The target is the thiamine biosynthesis protein ThiS from Thermodesulfobacteriota: MRITVNGQPETTTARTIDQLIFGKGLIPERLVVEHNRVVVPQAQWPDSQLQEDDVLELLSFVGGG

The starting binder is a nanobody, numbered sequentially along its chain: EVQLVESGGGLVQPGRSLTLSCAASGFTFSDNDMGWYRQAPGKQRELVAAILSGGTYYADSVKGRFTISRDNAKNSIYLQMNSLRPEDTALYYCAKFVRDRGDPGVTVIYAYWGQGTQVTVSS

The predicted pose of the binder on its target:
Amino acid sequence: MRITVNGQPETTTARTIDQLIFGKGLIPERLVVEHNRVVVPQAQWPDSQLQEDDVLELLSFVGGG
Amino acid sequence: EVQLVESGGGLVQPGRSLTLSCAASGFTFSDNDMGWYRQAPGKQRELVAAILSGGTYYADSVKGRFTISRDNAKNSIYLQMNSLRPEDTALYYCAKFVRDRGDPGVTVIYAYWGQGTQVTVSS
Repeated sequence: MRITVNGQPETTTARTIDQLIFGKGLIPERLVVEHNRVVVPQAQWPDSQLQEDDVLELLSFVGGG
Repeated sequence: EVQLVESGGGLVQPGRSLTLSCAASGFTFSDNDMGWYRQAPGKQRELVAAILSGGTYYADSVKGRFTISRDNAKNSIYLQMNSLRPEDTALYYCAKFVRDRGDPGVTVIYAYWGQGTQVTVSS
């Protein structure tokens, strides 16, 4: 499946936002996700399905910690 | 130079409400990601709420009680805090966020923030 993450195209086997985040080894507590330009809360990541040509922004807040 | 001036803090009883304000200057205010951090005594600073291009974000601990809003005409953001609890006691910082896509795997958010405004929730 081809998607765009943070402006860069990539191929993924992940089916959900949760699987994508886990596969990248990112720390979920400081991560905010925009899926097709809409913020998706962490509680919804396991149920948020990825589709071909989806656009994601994975935002890591460094000043919050 | 970016300047952020927070106000509206104070001492309130549990269950009451406060509205925090942040006046911003030194940058083009519209279209900027902004938000609120807080730091309780002995704890690390945490993101409370943000206004992003994709919508609003709230920490789970404040969801349903706090509302962030923006008034571009006044170059200001606000945090409406309802049903305040003692655990909301903290120094609250207004933040201007900058997105940095240096690496392709994640966009890092840096923040400029002000001096903070104290909120104390106590009987």

All structures and binding effects described here are computed predictions, not measurements.

The first variant carries Y57->Q in CDR2 and R99->G and G105->N in CDR3. The starting design, which is the initial template, has no reliable pose from which to read contacts. With the template as the baseline, the mutations lower predicted affinity. The variant also lacks a dependable pose, so contacts cannot explain the loss.

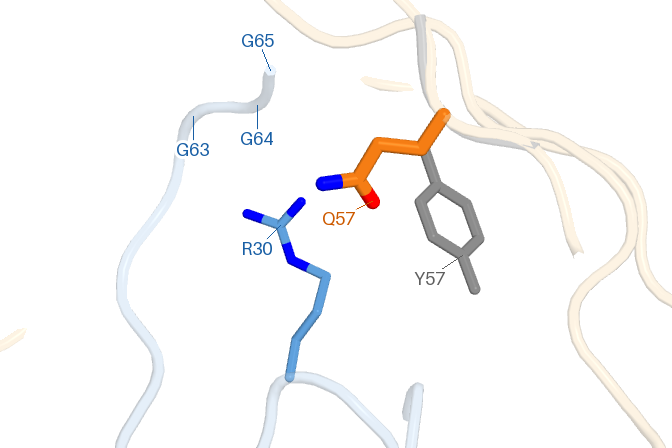
Y57->Q near target R30 and G63 to G65, with the old binder overlaid on the new pose (old side chain gray, new orange, target blue). Here and below, any dashes link polar atoms that lie close in one sampled model; the text follows the consensus of the predictions, so the two can differ.

T107->H, I109->V and Y110->R alter CDR3 of the same unplaced template. This form is predicted to grip the target more tightly and becomes the template. H107 hydrogen-bonds to target E57 and pairs its backbone with target L58 and S60. V109 also pairs with target S60 and lies against L59 and F61, while R110 makes no stable contact. The mutations together probably let CDR3 run alongside the target strand.

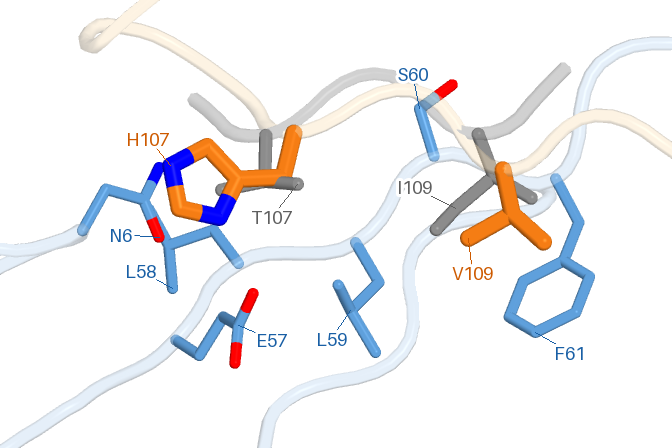
T107->H and I109->V with target N6 and E57 to F61.

T56->F, H107->V and V108->T replace the histidine bonded to target E57 and two residues that only graze the target. Placed in the template, they leave predicted binding about where it was and are not kept. V107 loses the side-chain bond but retains the backbone pairing and contacts target L59, suggesting that histidine is dispensable here.

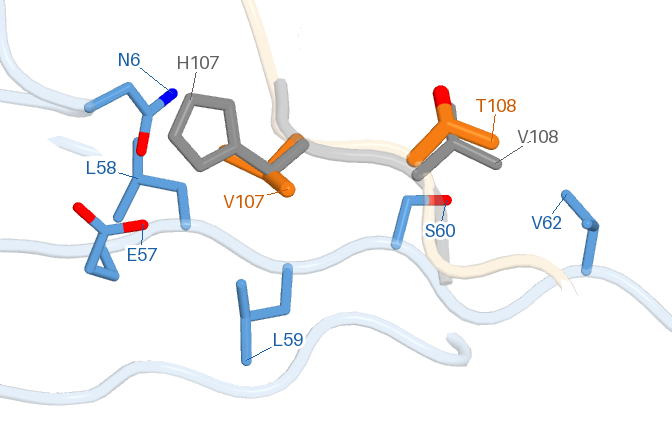
H107->V and V108->T with target N6, E57 to S60, and V62.

F97->D, V108->Y and V109->I change two residues resting on target F61 and, at 108, one brushing target S60 and V62. Predicted binding strength is far lower than for the template, and no reliable pose remains. A charge beside target F61 is a plausible cause, though the two larger side chains may also crowd the strand.

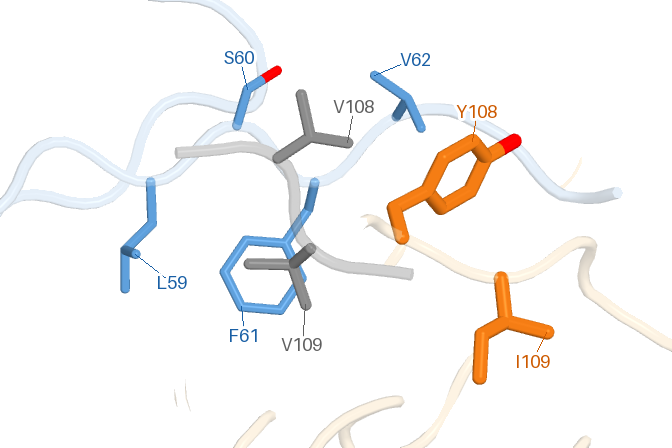
V109->I and V108->Y overlaid on the template pose, with target L59 to V62.

G54->D, R101->Y and V106->P affect, respectively, backbone bonds to target E34 and V39, a salt bridge to target E57, and packing against target L26 and S60. The change is predicted to hurt, and the pose becomes uncertain. Proline may distort CDR3 beside its paired segment, but its effect is not isolated.

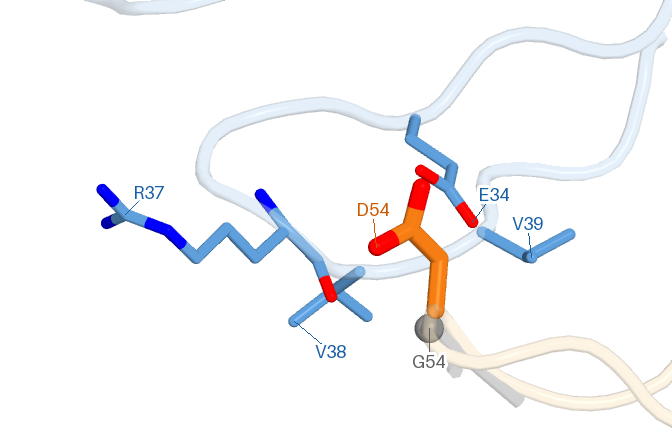
G54->D overlaid on the template pose, with target E34 and R37 to V39.

The next variant combines G55->M, R99->V and V109->T. G55 skims target V39, R99 forms salt bridges with target E34 and E57, and V109 covers target L59 and F61. Predicted affinity falls far below the template's, with no clear pose. Losing both salt bridges and placing a hydroxyl against nonpolar side chains could each contribute.

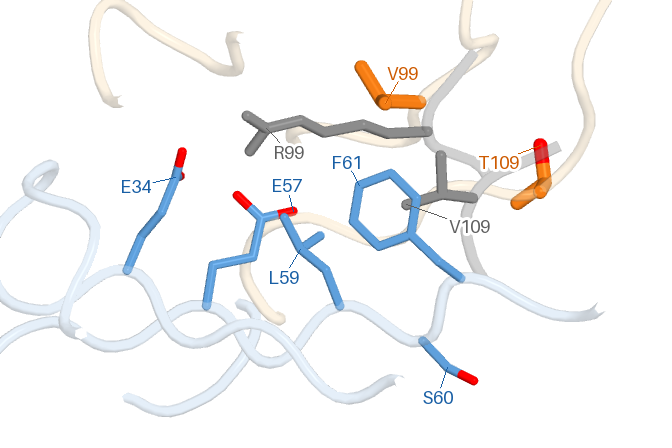
V109->T and R99->V overlaid on the template pose, with target E34, E57 and L59 to F61.

G54->A, G105->Y and V106->L enlarge the glycine bonded to target E34 and V39, the glycine bonded to target N6, and the valine against target L26 and S60. This form is predicted to grip about as tightly, so the template stays. Backbone bonds to target V39 and N6 survive, which may explain the tolerance, while L106 keeps only the contact with target S60.

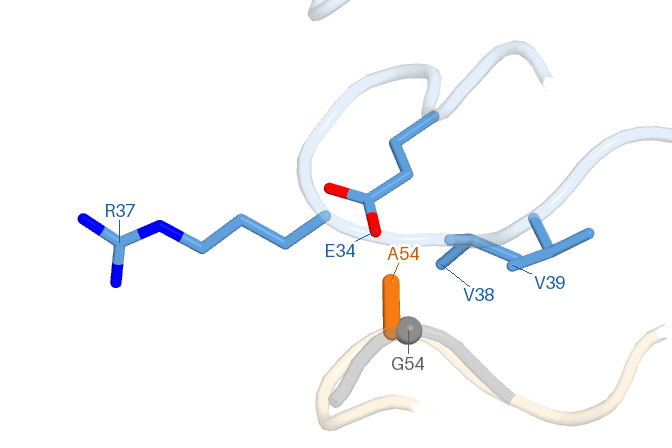
G54->A with target E34 and R37 to V39.

G54->V, R99->F and V106->M alter the residues contacting target V39, the E34/E57 pair and L26, respectively. They shift predicted binding very unfavorably, leaving no trustworthy pose. Phenylalanine cannot balance two carboxylates, which probably contributes.

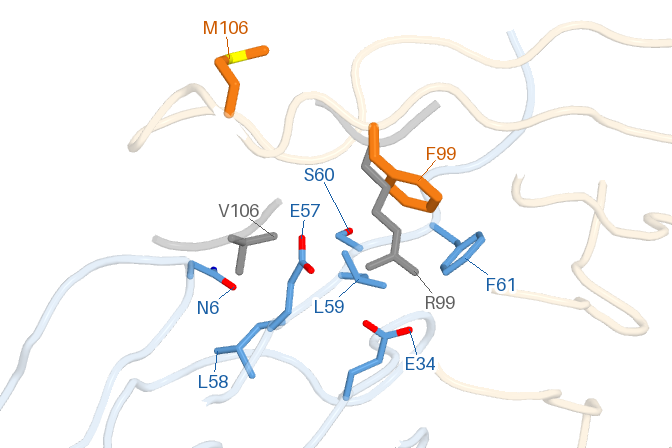
R99->F and V106->M overlaid on the template pose, with target N6, E34 and E57 to F61.

G54->N, R99->G and G105->A replace the bridging arginine and the glycines bonded to target V39 and N6. Computed binding strength is far below the template's, and the pose is unresolved. Both glycines have already tolerated a substitution, so loss of R99 is the likeliest cause.

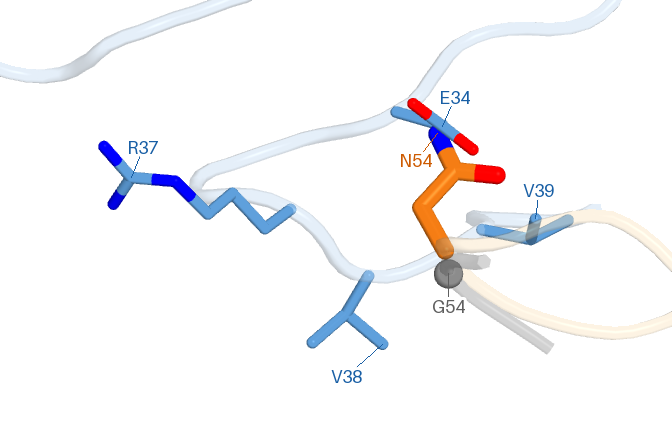
G54->N overlaid on the template pose, with target E34 and R37 to V39.

R101->Y, H107->V and A111->P replace two partners of target E57 and an alanine without lasting contacts. The change is predicted to help greatly, and this variant becomes the template. Y101 hydrogen-bonds to target E57 and lies against N6, V107 meets target L59 with its backbone pairing intact, and P111 rests on target V62. Tyrosine may take over the histidine's polar role while proline adds packing and rigidity, although no mutation can be credited alone.

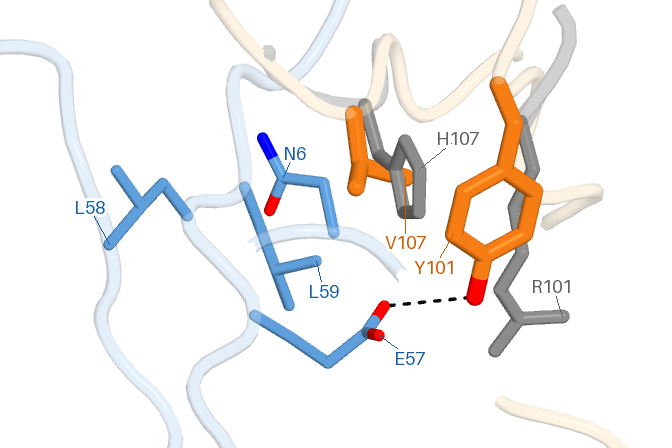
H107->V and R101->Y with target N6 and E57 to L59.

T56->P, R99->K and G105->A change the arginine spanning target E34 and E57 and two lightly contacting residues. Relative to the template, they lower predicted affinity. K99 hardly reaches either glutamate, and binder Y101 loses its packing against target E57. Positive charge alone appears insufficient without arginine's longer, forked side chain.

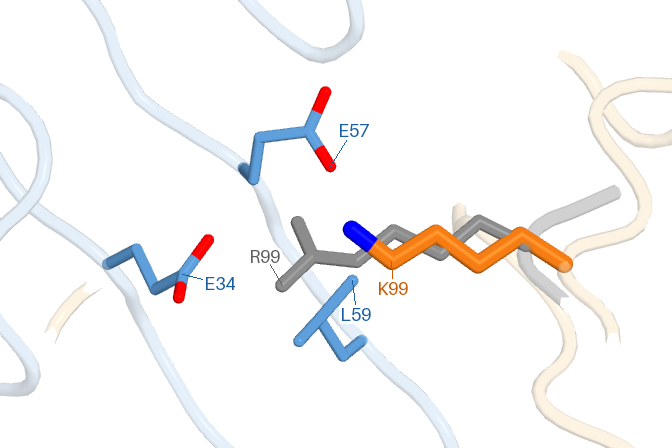
R99->K with target E34, E57 and L59.

S53->P, Y101->G and P111->A replace a serine grazing target E34, the tyrosine on target N6 and E57, and the proline on target V62. This form is predicted to grip far less tightly and has no settled pose. Lost packing at both ends of the paired segment is a likely reason, and P53 may also strain CDR2.

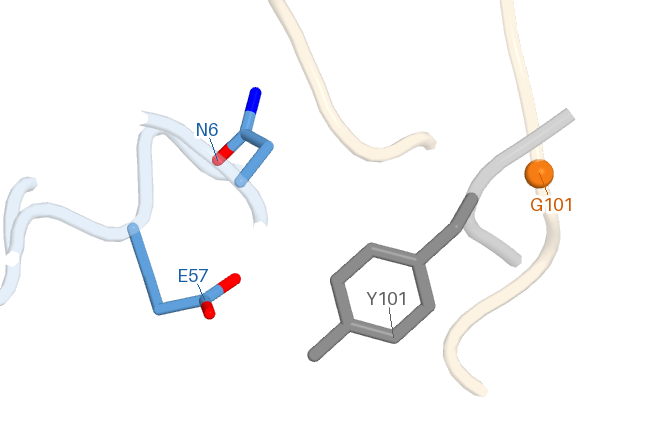
Y101->G with target N6 and E57.

Another variant carries G54->D, T56->F and D103->Y. G54 bonds to the backbone of target V39, T56 brushes that residue, and D103 has no consistent contact. The mutations shift predicted binding favorably and enter the template. D54 forms a salt bridge and a backbone bond with target R37, and binder S53 now engages target E34 and R37. F56 and Y103 remain peripheral, so the new charge pair is the likeliest source of the gain.

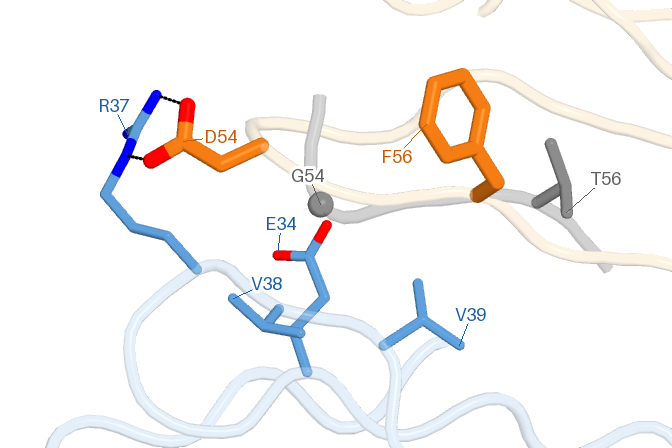
G54->D and T56->F with target E34 and R37 to V39.

D54->N, R99->Q and G105->N put amides in place of the residues bonded to target R37, E34/E57 and N6, respectively. Predicted binding strength is far lower than for the template, with no reliable pose. Neutral hydrogen-bonding groups apparently cannot replace the salt bridges.

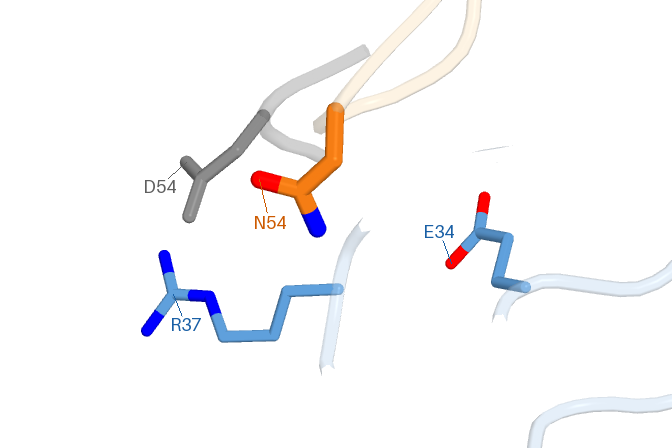
D54->N with target E34 and R37.

L52->Q, F56->W and G105->A change the leucine covering target V39 and F61, the ring skimming V39, and the glycine bonded to target N6. The change is predicted to hurt badly. Q52 leaves the hydrophobic patch and W56 occupies it, while binder S53 loses its contacts and D54 its backbone bond. CDR2 seems to rearrange at a cost that the tryptophan's packing does not repay.

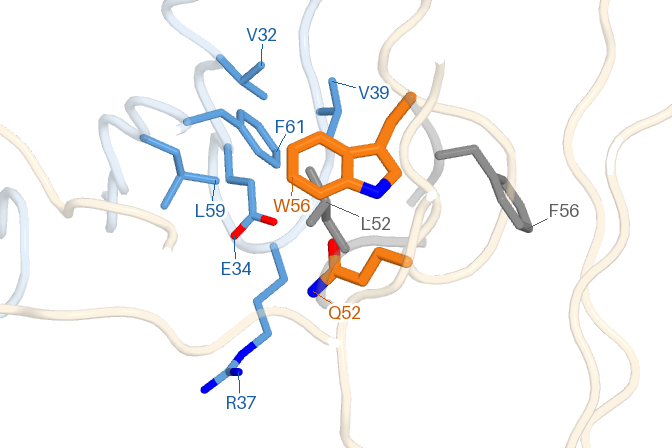
L52->Q and F56->W with target V32, E34, R37, V39, L59 and F61.

D54->Y, F97->Y and R110->V alter the partners of target R37 and F61 and a light contact with target V62. Against the template, they sharply lower predicted affinity. Y54 still touches target R37 but loses the salt bridge and backbone bond, and binder S53 disengages. Contacts at 97 and 110 are unchanged, pointing to position 54, although the Y97 hydroxyl could also be costly.

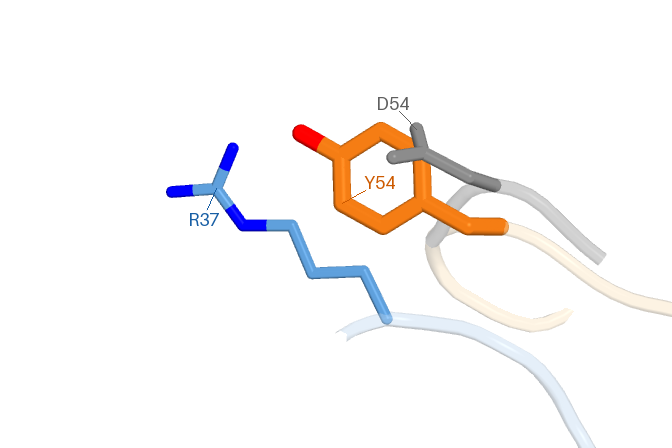
D54->Y with target R37.

Y101->G, V109->A and P111->A trim side chains lying on target N6/E57, L59/F61 and V62, respectively. This form is predicted to grip much less tightly and cannot be placed reliably. Backbone pairing probably needs the support of side-chain packing.

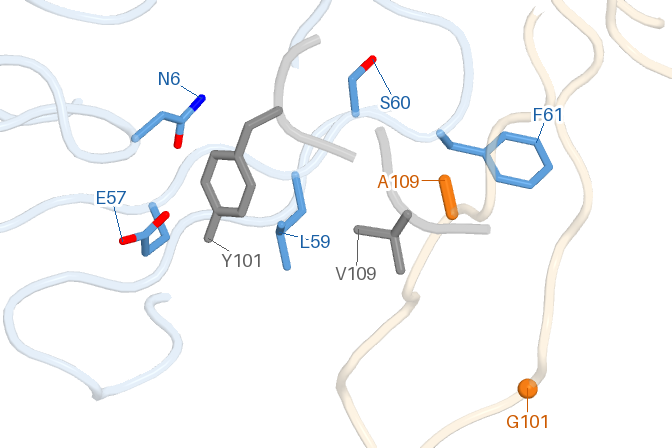
V109->A and Y101->G with target N6, E57 and L59 to F61.

Y57->E, V109->S and R110->Y replace residues that rest on target V32, cover target L59 and F61, and graze target V62. They shift predicted binding very unfavorably, and no clear pose emerges. Polar groups at two hydrophobic contacts are the probable cause.

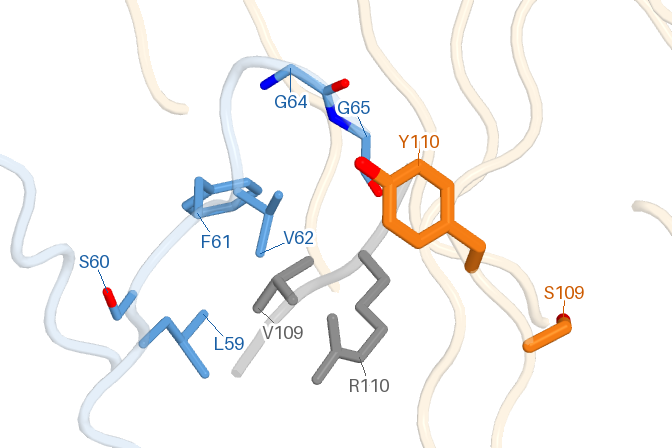
V109->S and R110->Y overlaid on the template pose, with target L59 to V62, G64 and G65.

The best design carries G54->D, T56->F, R101->Y, D103->Y, T107->V, I109->V, Y110->R and A111->P. It is predicted to bind far better than the start, with moderate confidence in its interface.

Its sequence is: EVQLVESGGGLVQPGRSLTLSCAASGFTFSDNDMGWYRQAPGKQRELVAAILSDGFYYADSVKGRFTISRDNAKNSIYLQMNSLRPEDTALYYCAKFVRDYGYPGVVVVRPYWGQGTQVTVSS

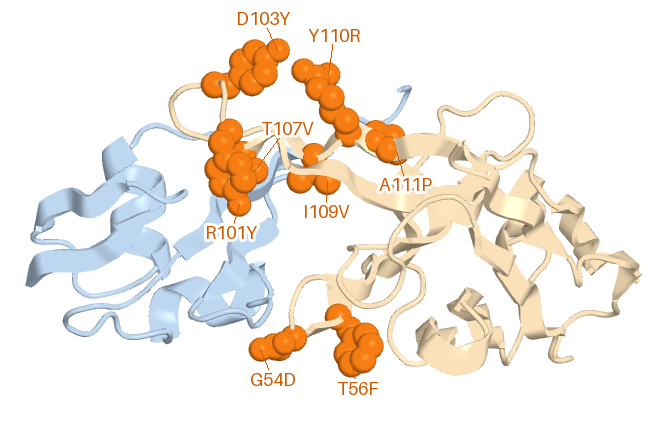
The final complex, with the target pale blue, the binder pale orange and the mutated side chains as orange spheres.

The predictions favor a binder whose CDR3 pairs with the backbone of target L58, S60 and V62, using compact hydrophobic side chains at binder positions 107 and 109. Flanking this segment, they favor a hydrogen-bonding aromatic at 101, against target N6 and E57, and proline at 111, against target V62. Binder L47, L52, Y57 and F97 supply aliphatic and aromatic cover for target V32, V39 and F61. Two charged anchors complete the interface: arginine at 99 for target E34 and E57, and aspartate at 54 for target R37.

Because the mutations come in groups, individual preferences remain inferences. The predictions disfavor replacing binder R99, even with lysine, removing the charge from D54, putting polar residues at 52, 57, 97 or 109, and stripping the side chains at 101, 109 and 111.